The target was methylmalonyl-CoA epimerase from Alphaproteobacteria: MDNKKVNHIAIAVPNIEKAALSWEKALGMEKSEIMILKDHGVKVVFLEFANLKIELLEPLNNESPITKFLKKNPKGGIHHICFEIKNIRDTIKVLKEKKINILGDGNPKNGAHEKPVIFLHPNDLSGTLVELEET

The starting binder was a 118-residue nanobody: QVQLQESGGGLVQAGGSLRLSCAASGSISPYYTRGWYRQAPGKEREFVAAISGSGSTNYADSVKGRFTISRDNAKNTVYLQMNSLKPEDTAVYYCAVWSLYDYDLSYWGQGTQVTVSS

Predicted complex (target, then binder):
């Protein structure tokens, strides 16, 4: 049995610098440097907590895939939750046997830290977009 | 919203080739992936091939080495070159545009029938 830990909770925000300051003010955490994820159309920062990270996401421009999410949630909101797994190929096999919907082409992609990830459709998980990242 | 129109389907004998095209009616964000799925009668829709905004390609294991996805950005069109066709490739082929970050917004074409006779 694979014990899963939360890697990060991703929060889409209209302004990453303003959001990072608010989180630092409220909870005292320092932000990482800004990372540009050109292929995903977002820029991100991480706020490191003892047991997980908060990932803040801002659209790079009006073509970003998170623009529609922010139109519905203009102040921001939780976009997805990422859990760590040990073996992504075994996990994919089990998920397919259980008929859990893996988004996209069903194959792992490199995430922000160059680790393999897959995403699961929110319909199978109470409306929650879930990312699984191999560690 | 963007409309996708597939073309190039038809009837072909096993071992033959077809080239599918998917023209888009509007601008597609470079952060979205474009690709092809297929669905045979009574079966679940399955992934075939994809090309990312950066040009990276992926293929289902069942089509690797036989199918090639490509794009022409000037024509806003994605192509699927299907070689060495087999009867099990018979399906309706759909082009699609998606992003993992925008899971509830994906664009699908009407589909084009590909029939491979033995």
């Amino acid at each position: 049995m694979d014990n899963k830990k939360v890697n990060h909770i991703a929060i889409a925000v209209p302004n990453i610098e303003k959001a990072a300051l608010s989180w630092e003010k409220a909870l005292g955490m320092e932000k990482s440097e800004i990372m540009i994820l050109k292929d995903h159309g977002v820029k991100v920062v991480f706020l490191e907590f003892a047991n997980l990270k908060i990932e803040l996401l801002e659209p790079l421009n009006n073509e970003s895939p998170i623009t529609k999410f922010l139109k519905k949630n203009p102040k921001g909101g939780i976009h997805h939750i990422c859990f760590e797994i040990k073996n992504i190929r075994d996990t994919i096999k089990v998920l397919k046997e259980k008929k859990i919907n893996i988004l996209g082409d069903g194959n792992p992609k490199n995430g922000a830290h160059e680790k393999p990830v897959i995403f699961l459709h929110p319909n199978d998980l109470s409306g929650t977009l879930v990312e699984l990242e191999e560690t | 919203q963007v409309q996708l129109q597939e073309s190039g389907g038809g009837l072909v004998q096993a071992g033959g080739s077809l080239r599918l095209s998917c023209a888009a009616s509007g601008s597609i964000s470079p952060y979205y992936t474009r690709g092809w799925y297929r669905q045979a009668p009574g079966k679940e829709r399955e992934f075939v091939a994809a090309i990312s905004g950066s040009g990276s390609t992926n293929y289902a294991d069942s089509v690797k080495g036989r199918f090639t996805i490509s794009r022409d950005n000037a024509k806003n069109t994605v192509y699927l070159q299907m070689n060495s066709l087999k009867p099990e490739d018979t399906a309706v082929y759909y082009c699609a545009v998606w992003s993992l970050y925008d899971y509830d917004l994906s664009y699908w074409g009407q589909g084009t029938q590909v029939t491979v006779s033995s």

Residues are numbered sequentially along each chain, not by an antibody scheme. All structures and effects on binding were computed, and are plausible estimates rather than measurements.

The site combined nonpolar target residues (V42, P65, I66, L103, F119, P122, L129) with histidines, acidic loop residues and helical lysines. In the starting model, binder Y101 in CDR3 lay against target H40, V42, I66, H79 and F119, and its backbone hydrogen-bonded to H79. CDR1 met the target around E63 and P65, while binder Y37, F47, N58 and W98 contacted the target loop at G104 and D105. Each mutant was made from, and compared with, the best design so far, termed the template.

Under Y31G/L100V/Y103P/D104E, the predicted interface became stronger. Binder Y31 had packed broadly around target H40 and E63 and hydrogen-bonded to target N61, whereas glycine only grazed the surface. Binder S29 lost its bond to the target E63 backbone, but binder S52 and S54 gained hydrogen bonds to target D39, suggesting that removing the ring let CDR2 settle there. Binder V100 and P103 preserved the nonpolar contacts, with P103 also reaching target L103, while binder E104 did not retain the salt bridge to target K72. No substitution was isolated, and all four passed into the new template.

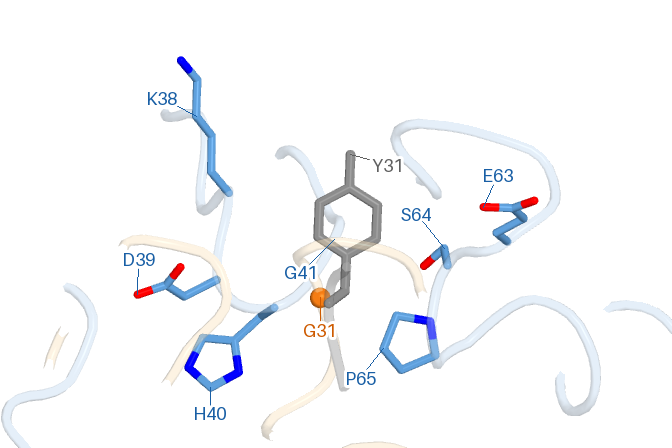
Y31G is shown with target K38, D39, H40, E63 and P65, with the old side chain gray, the new one orange and target residues blue. These views use one predicted model apiece and draw its polar contacts as dashes; the text goes by what most predictions agree on, which may be fewer bonds.

The binder bearing S29A/S54L/D102P/L105I was predicted to engage the target far less tightly than the template did. It could not be placed reliably, so its new contacts were unknown. Leucine lacks the hydroxyl that binder S54 had offered target D39, and proline may have distorted CDR3 where binder D102 had rested on target P65.

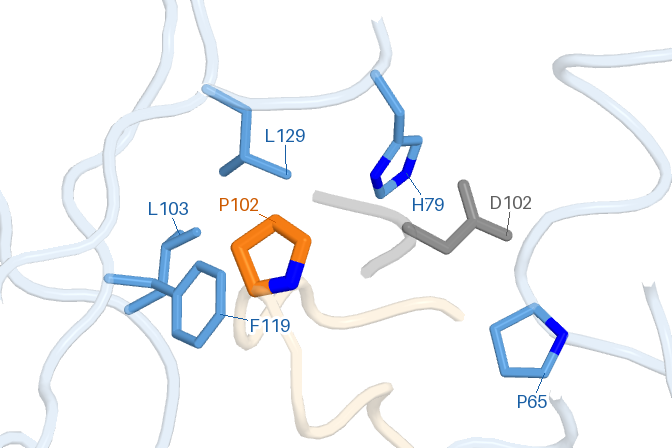
D102P, laid onto the template's pose, is shown with target P65, H79, L103 and F119.

S29T/G31P/N58A/W98Y rendered the binder far less potent in modelled binding. No dependable pose emerged. Alanine could not keep the side-chain hydrogen bond from binder N58 to target D105, and proline would restrict the flexible backbone at binder G31, though neither was established as the cause.

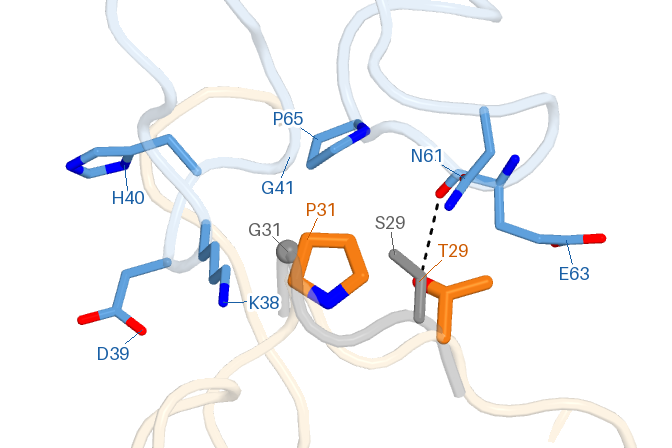
G31P and S29T are shown with target K38, D39, N61 and E63.

On this prediction, S29R/Y32L would make binding far weaker. Binder R29 added a salt bridge to target E63, but binder L32 only brushed target P65, on which the tyrosine had packed. In CDR3, Y101 lost target H80, and P103 exchanged target L129 for H121. Aromatic rings stack well on proline, and the new charge pair apparently did not offset the lost packing.

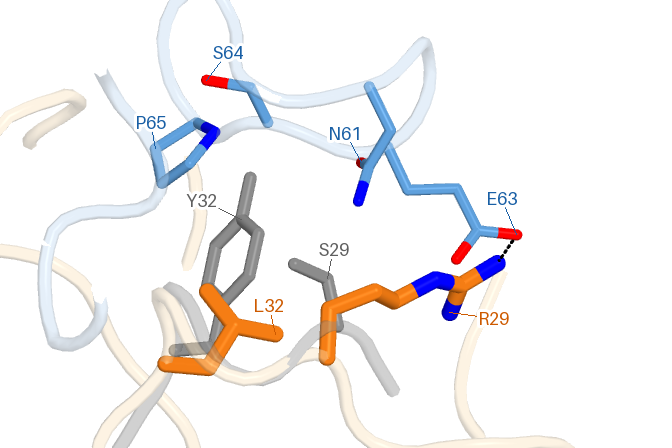
Y32L and S29R are shown with target N61, E63, S64 and P65.

Under Y32N/N58S, the computed interface became much weaker. Serine at binder position 58 still hydrogen-bonded to target D105, whereas the small, polar binder N32 scarcely reached target P65. Binder P103 again traded target L129 for H121. The resemblance to the preceding mutant pointed to loss of the Y32 ring as the likelier cause.

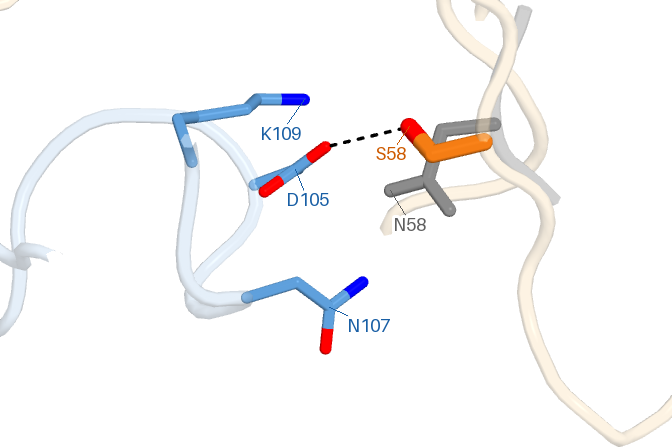
N58S is shown with target D105, N107 and K109.

The binder bearing N58H/V100Y/Y101M/L105R was expected to hold the target far less tightly than the template did. Its position on the target was unresolved. Methionine removed the extensively packed ring of binder Y101, and tyrosine may have been too large where binder V100 had met target L103 and F119.

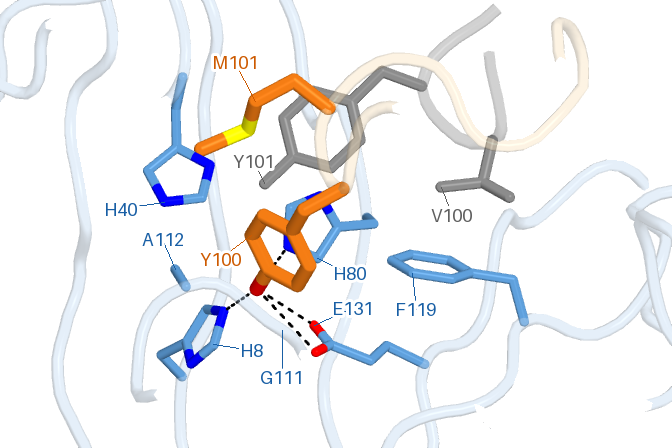
Y101M and V100Y are shown with target H40, H80 and F119.

G31D/E104P left the binder far less potent at binding in the prediction. The model found no convincing arrangement of the complex. Binder E104 had made no stable contact in the template, so any harm from proline probably involved CDR3 shape. Aspartate at binder position 31 may have been repelled by target D39 and E63.

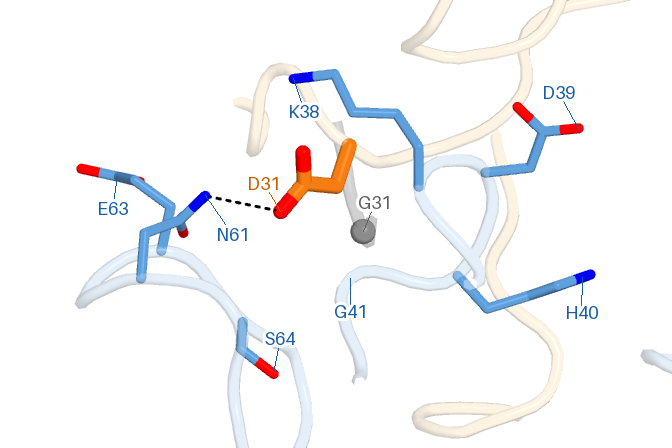
G31D is shown with target K38, D39, H40 and E63.

By this calculation, G31Y/W98F would weaken binding. The restored binder Y31 regained its broad packing and its hydrogen bond to target N61, and binder F98 kept contact with target G104 while adding D105. However, binder S52 and the S54 backbone lost their bonds to target D39, which suggested that these mattered more than the tyrosine's contacts.

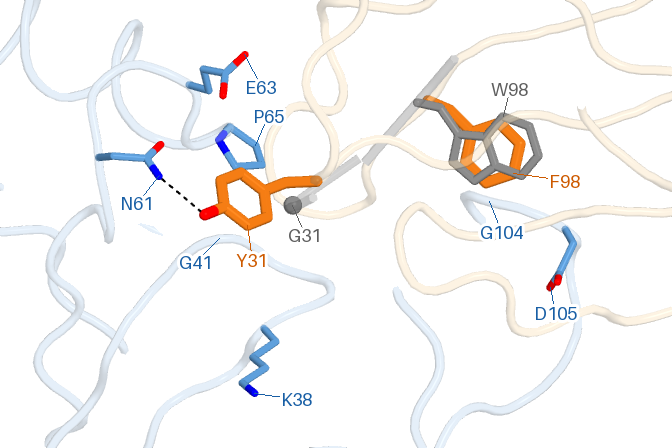
G31Y and W98F are shown with target N61, E63, G104 and D105.

Under G31Y/V100I, the modelled interface became weaker. Binder I100 lay on target L103 and F119, as valine had. Binder Y31 again recovered its contacts while the same CDR2 bonds to target D39 disappeared, and binder Y101 exchanged target H80 for P65. Recurrence alongside a different conservative substitution supported a conflict between Y31 and CDR2 engagement.

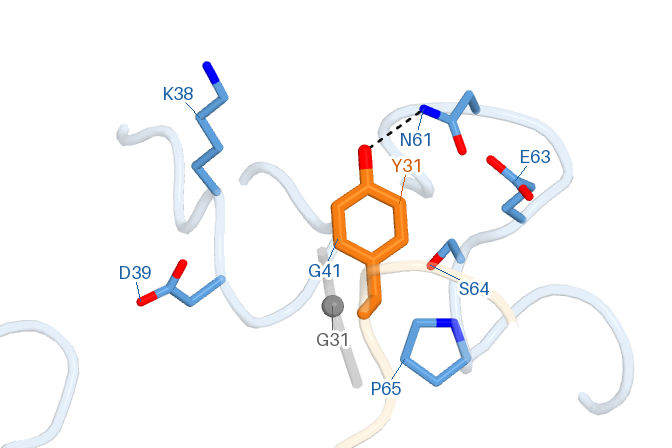
G31Y is shown with target K38, D39, N61 and P65.

The binder bearing P30Y/Y32L/S54R/N58S engaged the target far less tightly than the template in the model. Binder R54 packed against target K38 and D39 and kept its backbone bond to D39, but the serine's side-chain bond was gone. Binder L32 only skimmed target P65, and binder S58 made no bond to target D105 this time. New hydrogen bonds from binder S27 and S29 to target E63 evidently did not compensate.

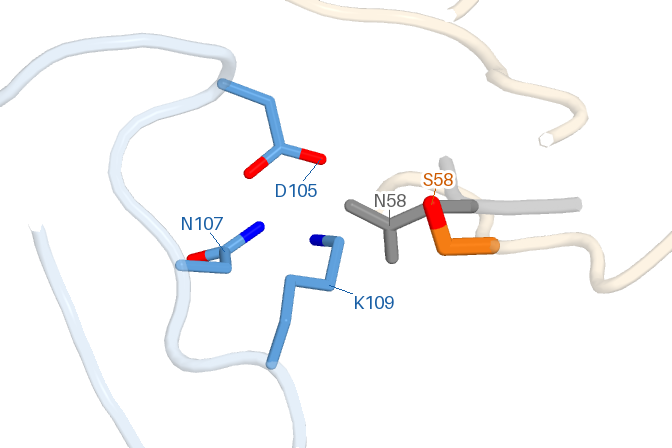
N58S is shown with target D105, N107 and K109.

P30E/L105S rendered the binder more potent in predicted binding. Binder L105 had made only glancing contact with target K68, whereas serine hydrogen-bonded to it, as binder Y107 now also did. A hydroxyl can accept a bond from lysine's ammonium group, which a leucine side chain cannot. Binder E30, like the proline before it, hardly touched target K38 and D39, but neighbouring binder S29 regained its bond to the target E63 backbone. Either substitution could have contributed, and this mutant became the template.

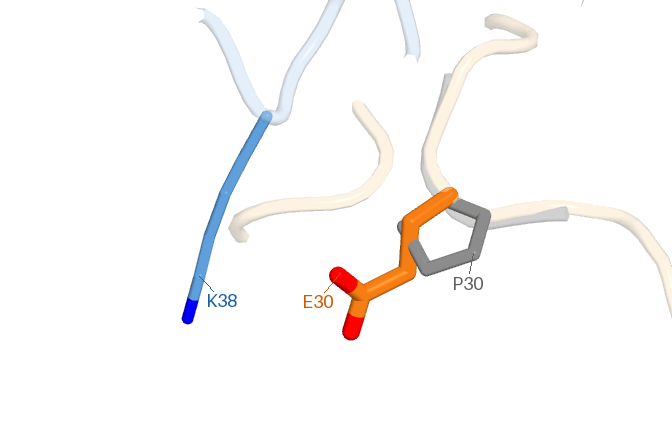
P30E is shown with target K38.

On this prediction, G31S/Y32K/S99I/Y101F would make binding far weaker. No trustworthy pose was available to explain the result. Binder Y32 and S99 had both rested on target P65, so a lysine and a bulkier isoleucine may have disrupted that fit. The effect of removing the hydroxyl from binder Y101 could not be separated.

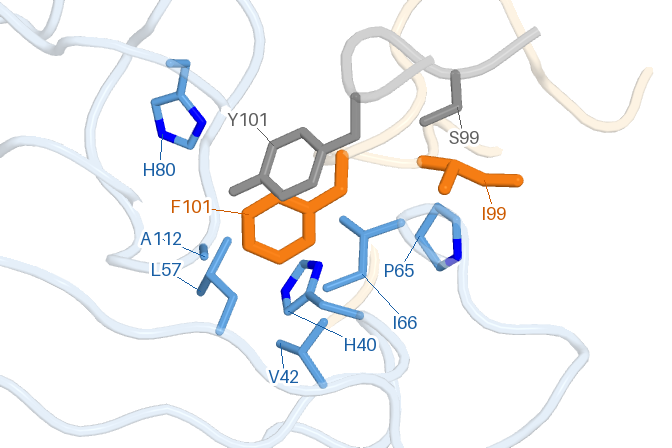
Y101F and S99I are shown with target H40, V42, P65, I66 and H80.

Under Y101Q/S105G, the predicted interface became far weaker. Binder Q101 kept the backbone bond to target H79 and added a hydrogen bond to target H40, but no longer reached target V42, I66 or H80. Binder G105 lost the hydrogen bond to target K68, although binder D102 formed a salt bridge there. A slim polar side chain was probably a poor replacement for a ring in this partly nonpolar pocket.

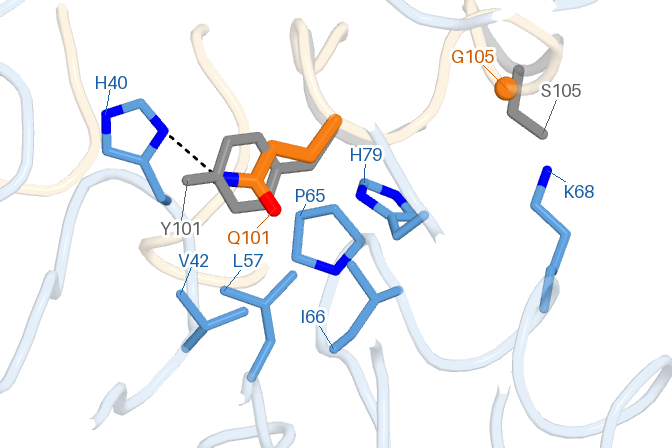
Y101Q and S105G are shown with target H40, V42, I66, K68 and H79.

The binder bearing G31I/Y32W/N58S/V100W was computed to engage the target much less tightly than the template did. The pose shifted, with binder W100 leaving target L103 and lying against target H40, K109, V117 and F119. Binder W32 and S58 made no lasting contact, binder Y37 switched its bond from target G104 to D105, and binder F47 came away from target D105. The added bulk plausibly displaced the binder.

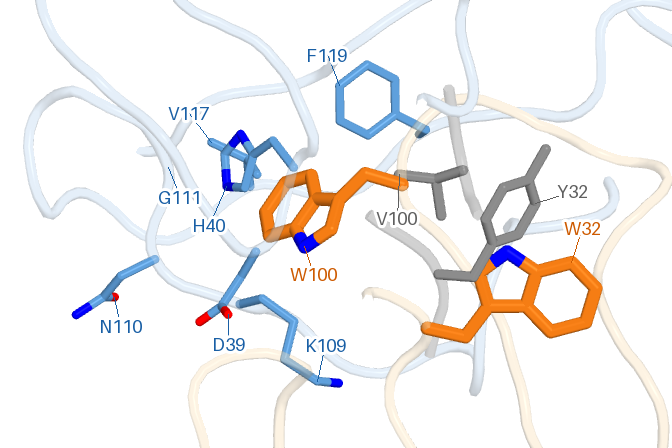
V100W and Y32W are shown with target D39, H40, K109, V117 and F119.

G31L/Y107L was predicted to render the binder less potent at binding the target. Binder L31 gained packing on target E63, but the binder S54 backbone lost its bond to target D39, as it had with tyrosine at position 31. Binder L107 could not replace the tyrosine's hydrogen bond to target K68. Either loss could explain the decline.

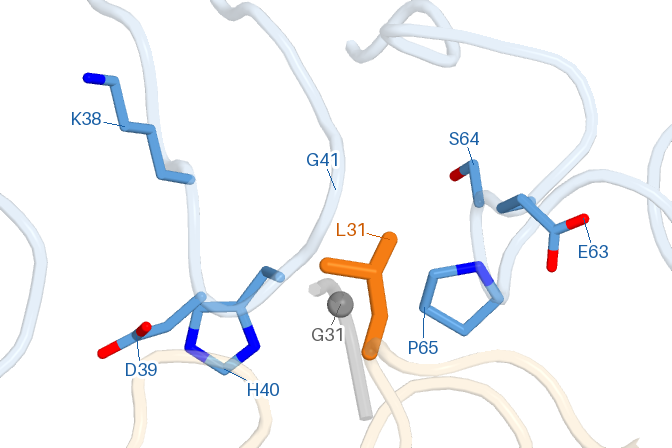
G31L is shown with target K38, D39, E63 and P65.

The best design overall carried Y31G/L100V/Y103P/D104E and P30E/L105S: QVQLQESGGGLVQAGGSLRLSCAASGSISEGYTRGWYRQAPGKEREFVAAISGSGSTNYADSVKGRFTISRDNAKNTVYLQMNSLKPEDTAVYYCAVWSVYDPESSYWGQGTQVTVSS

It was predicted to bind far better than the starting nanobody, with moderate confidence in the interface. In this complex, binder E104 formed a salt bridge with target K72, as the original aspartate had.

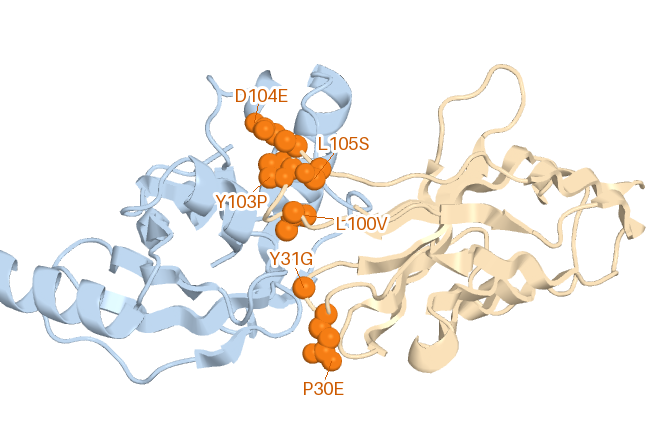
The final complex is shown with the target pale blue, the binder pale orange and side chains that differ from the start as orange spheres.

The predictions favored a binder centred on aromatic Y101, packed among target H40, V42, I66, H79, H80 and F119. Beside it, compact nonpolar residues at binder positions 100 and 103 covered target L103, F119, P122 and L129, while binder Y32 rested on target P65. Around this core, the preferred design met charged target residues mostly with neutral hydrogen-bonding groups: binder S52 and S54 at target D39, binder N58 at target D105, and binder S105 and Y107 at target K68. It also kept the aromatic binder residues Y37, F47 and W98 against the target G104–D105 loop. Glycine was favored at binder position 31, apparently because it allowed CDR2 to engage.

The predictions disfavored mutants that put a side chain back at binder position 31, replaced binder Y32, S54, N58 or Y101, placed a large aromatic at binder position 100, or introduced proline at binder position 102 or 104. Each of these substitutions came with others, so their individual costs remained inferences. Added packing or a new salt bridge did not improve predicted binding when the Y32 or Y101 ring, or the bonds to target D39, were lost in exchange.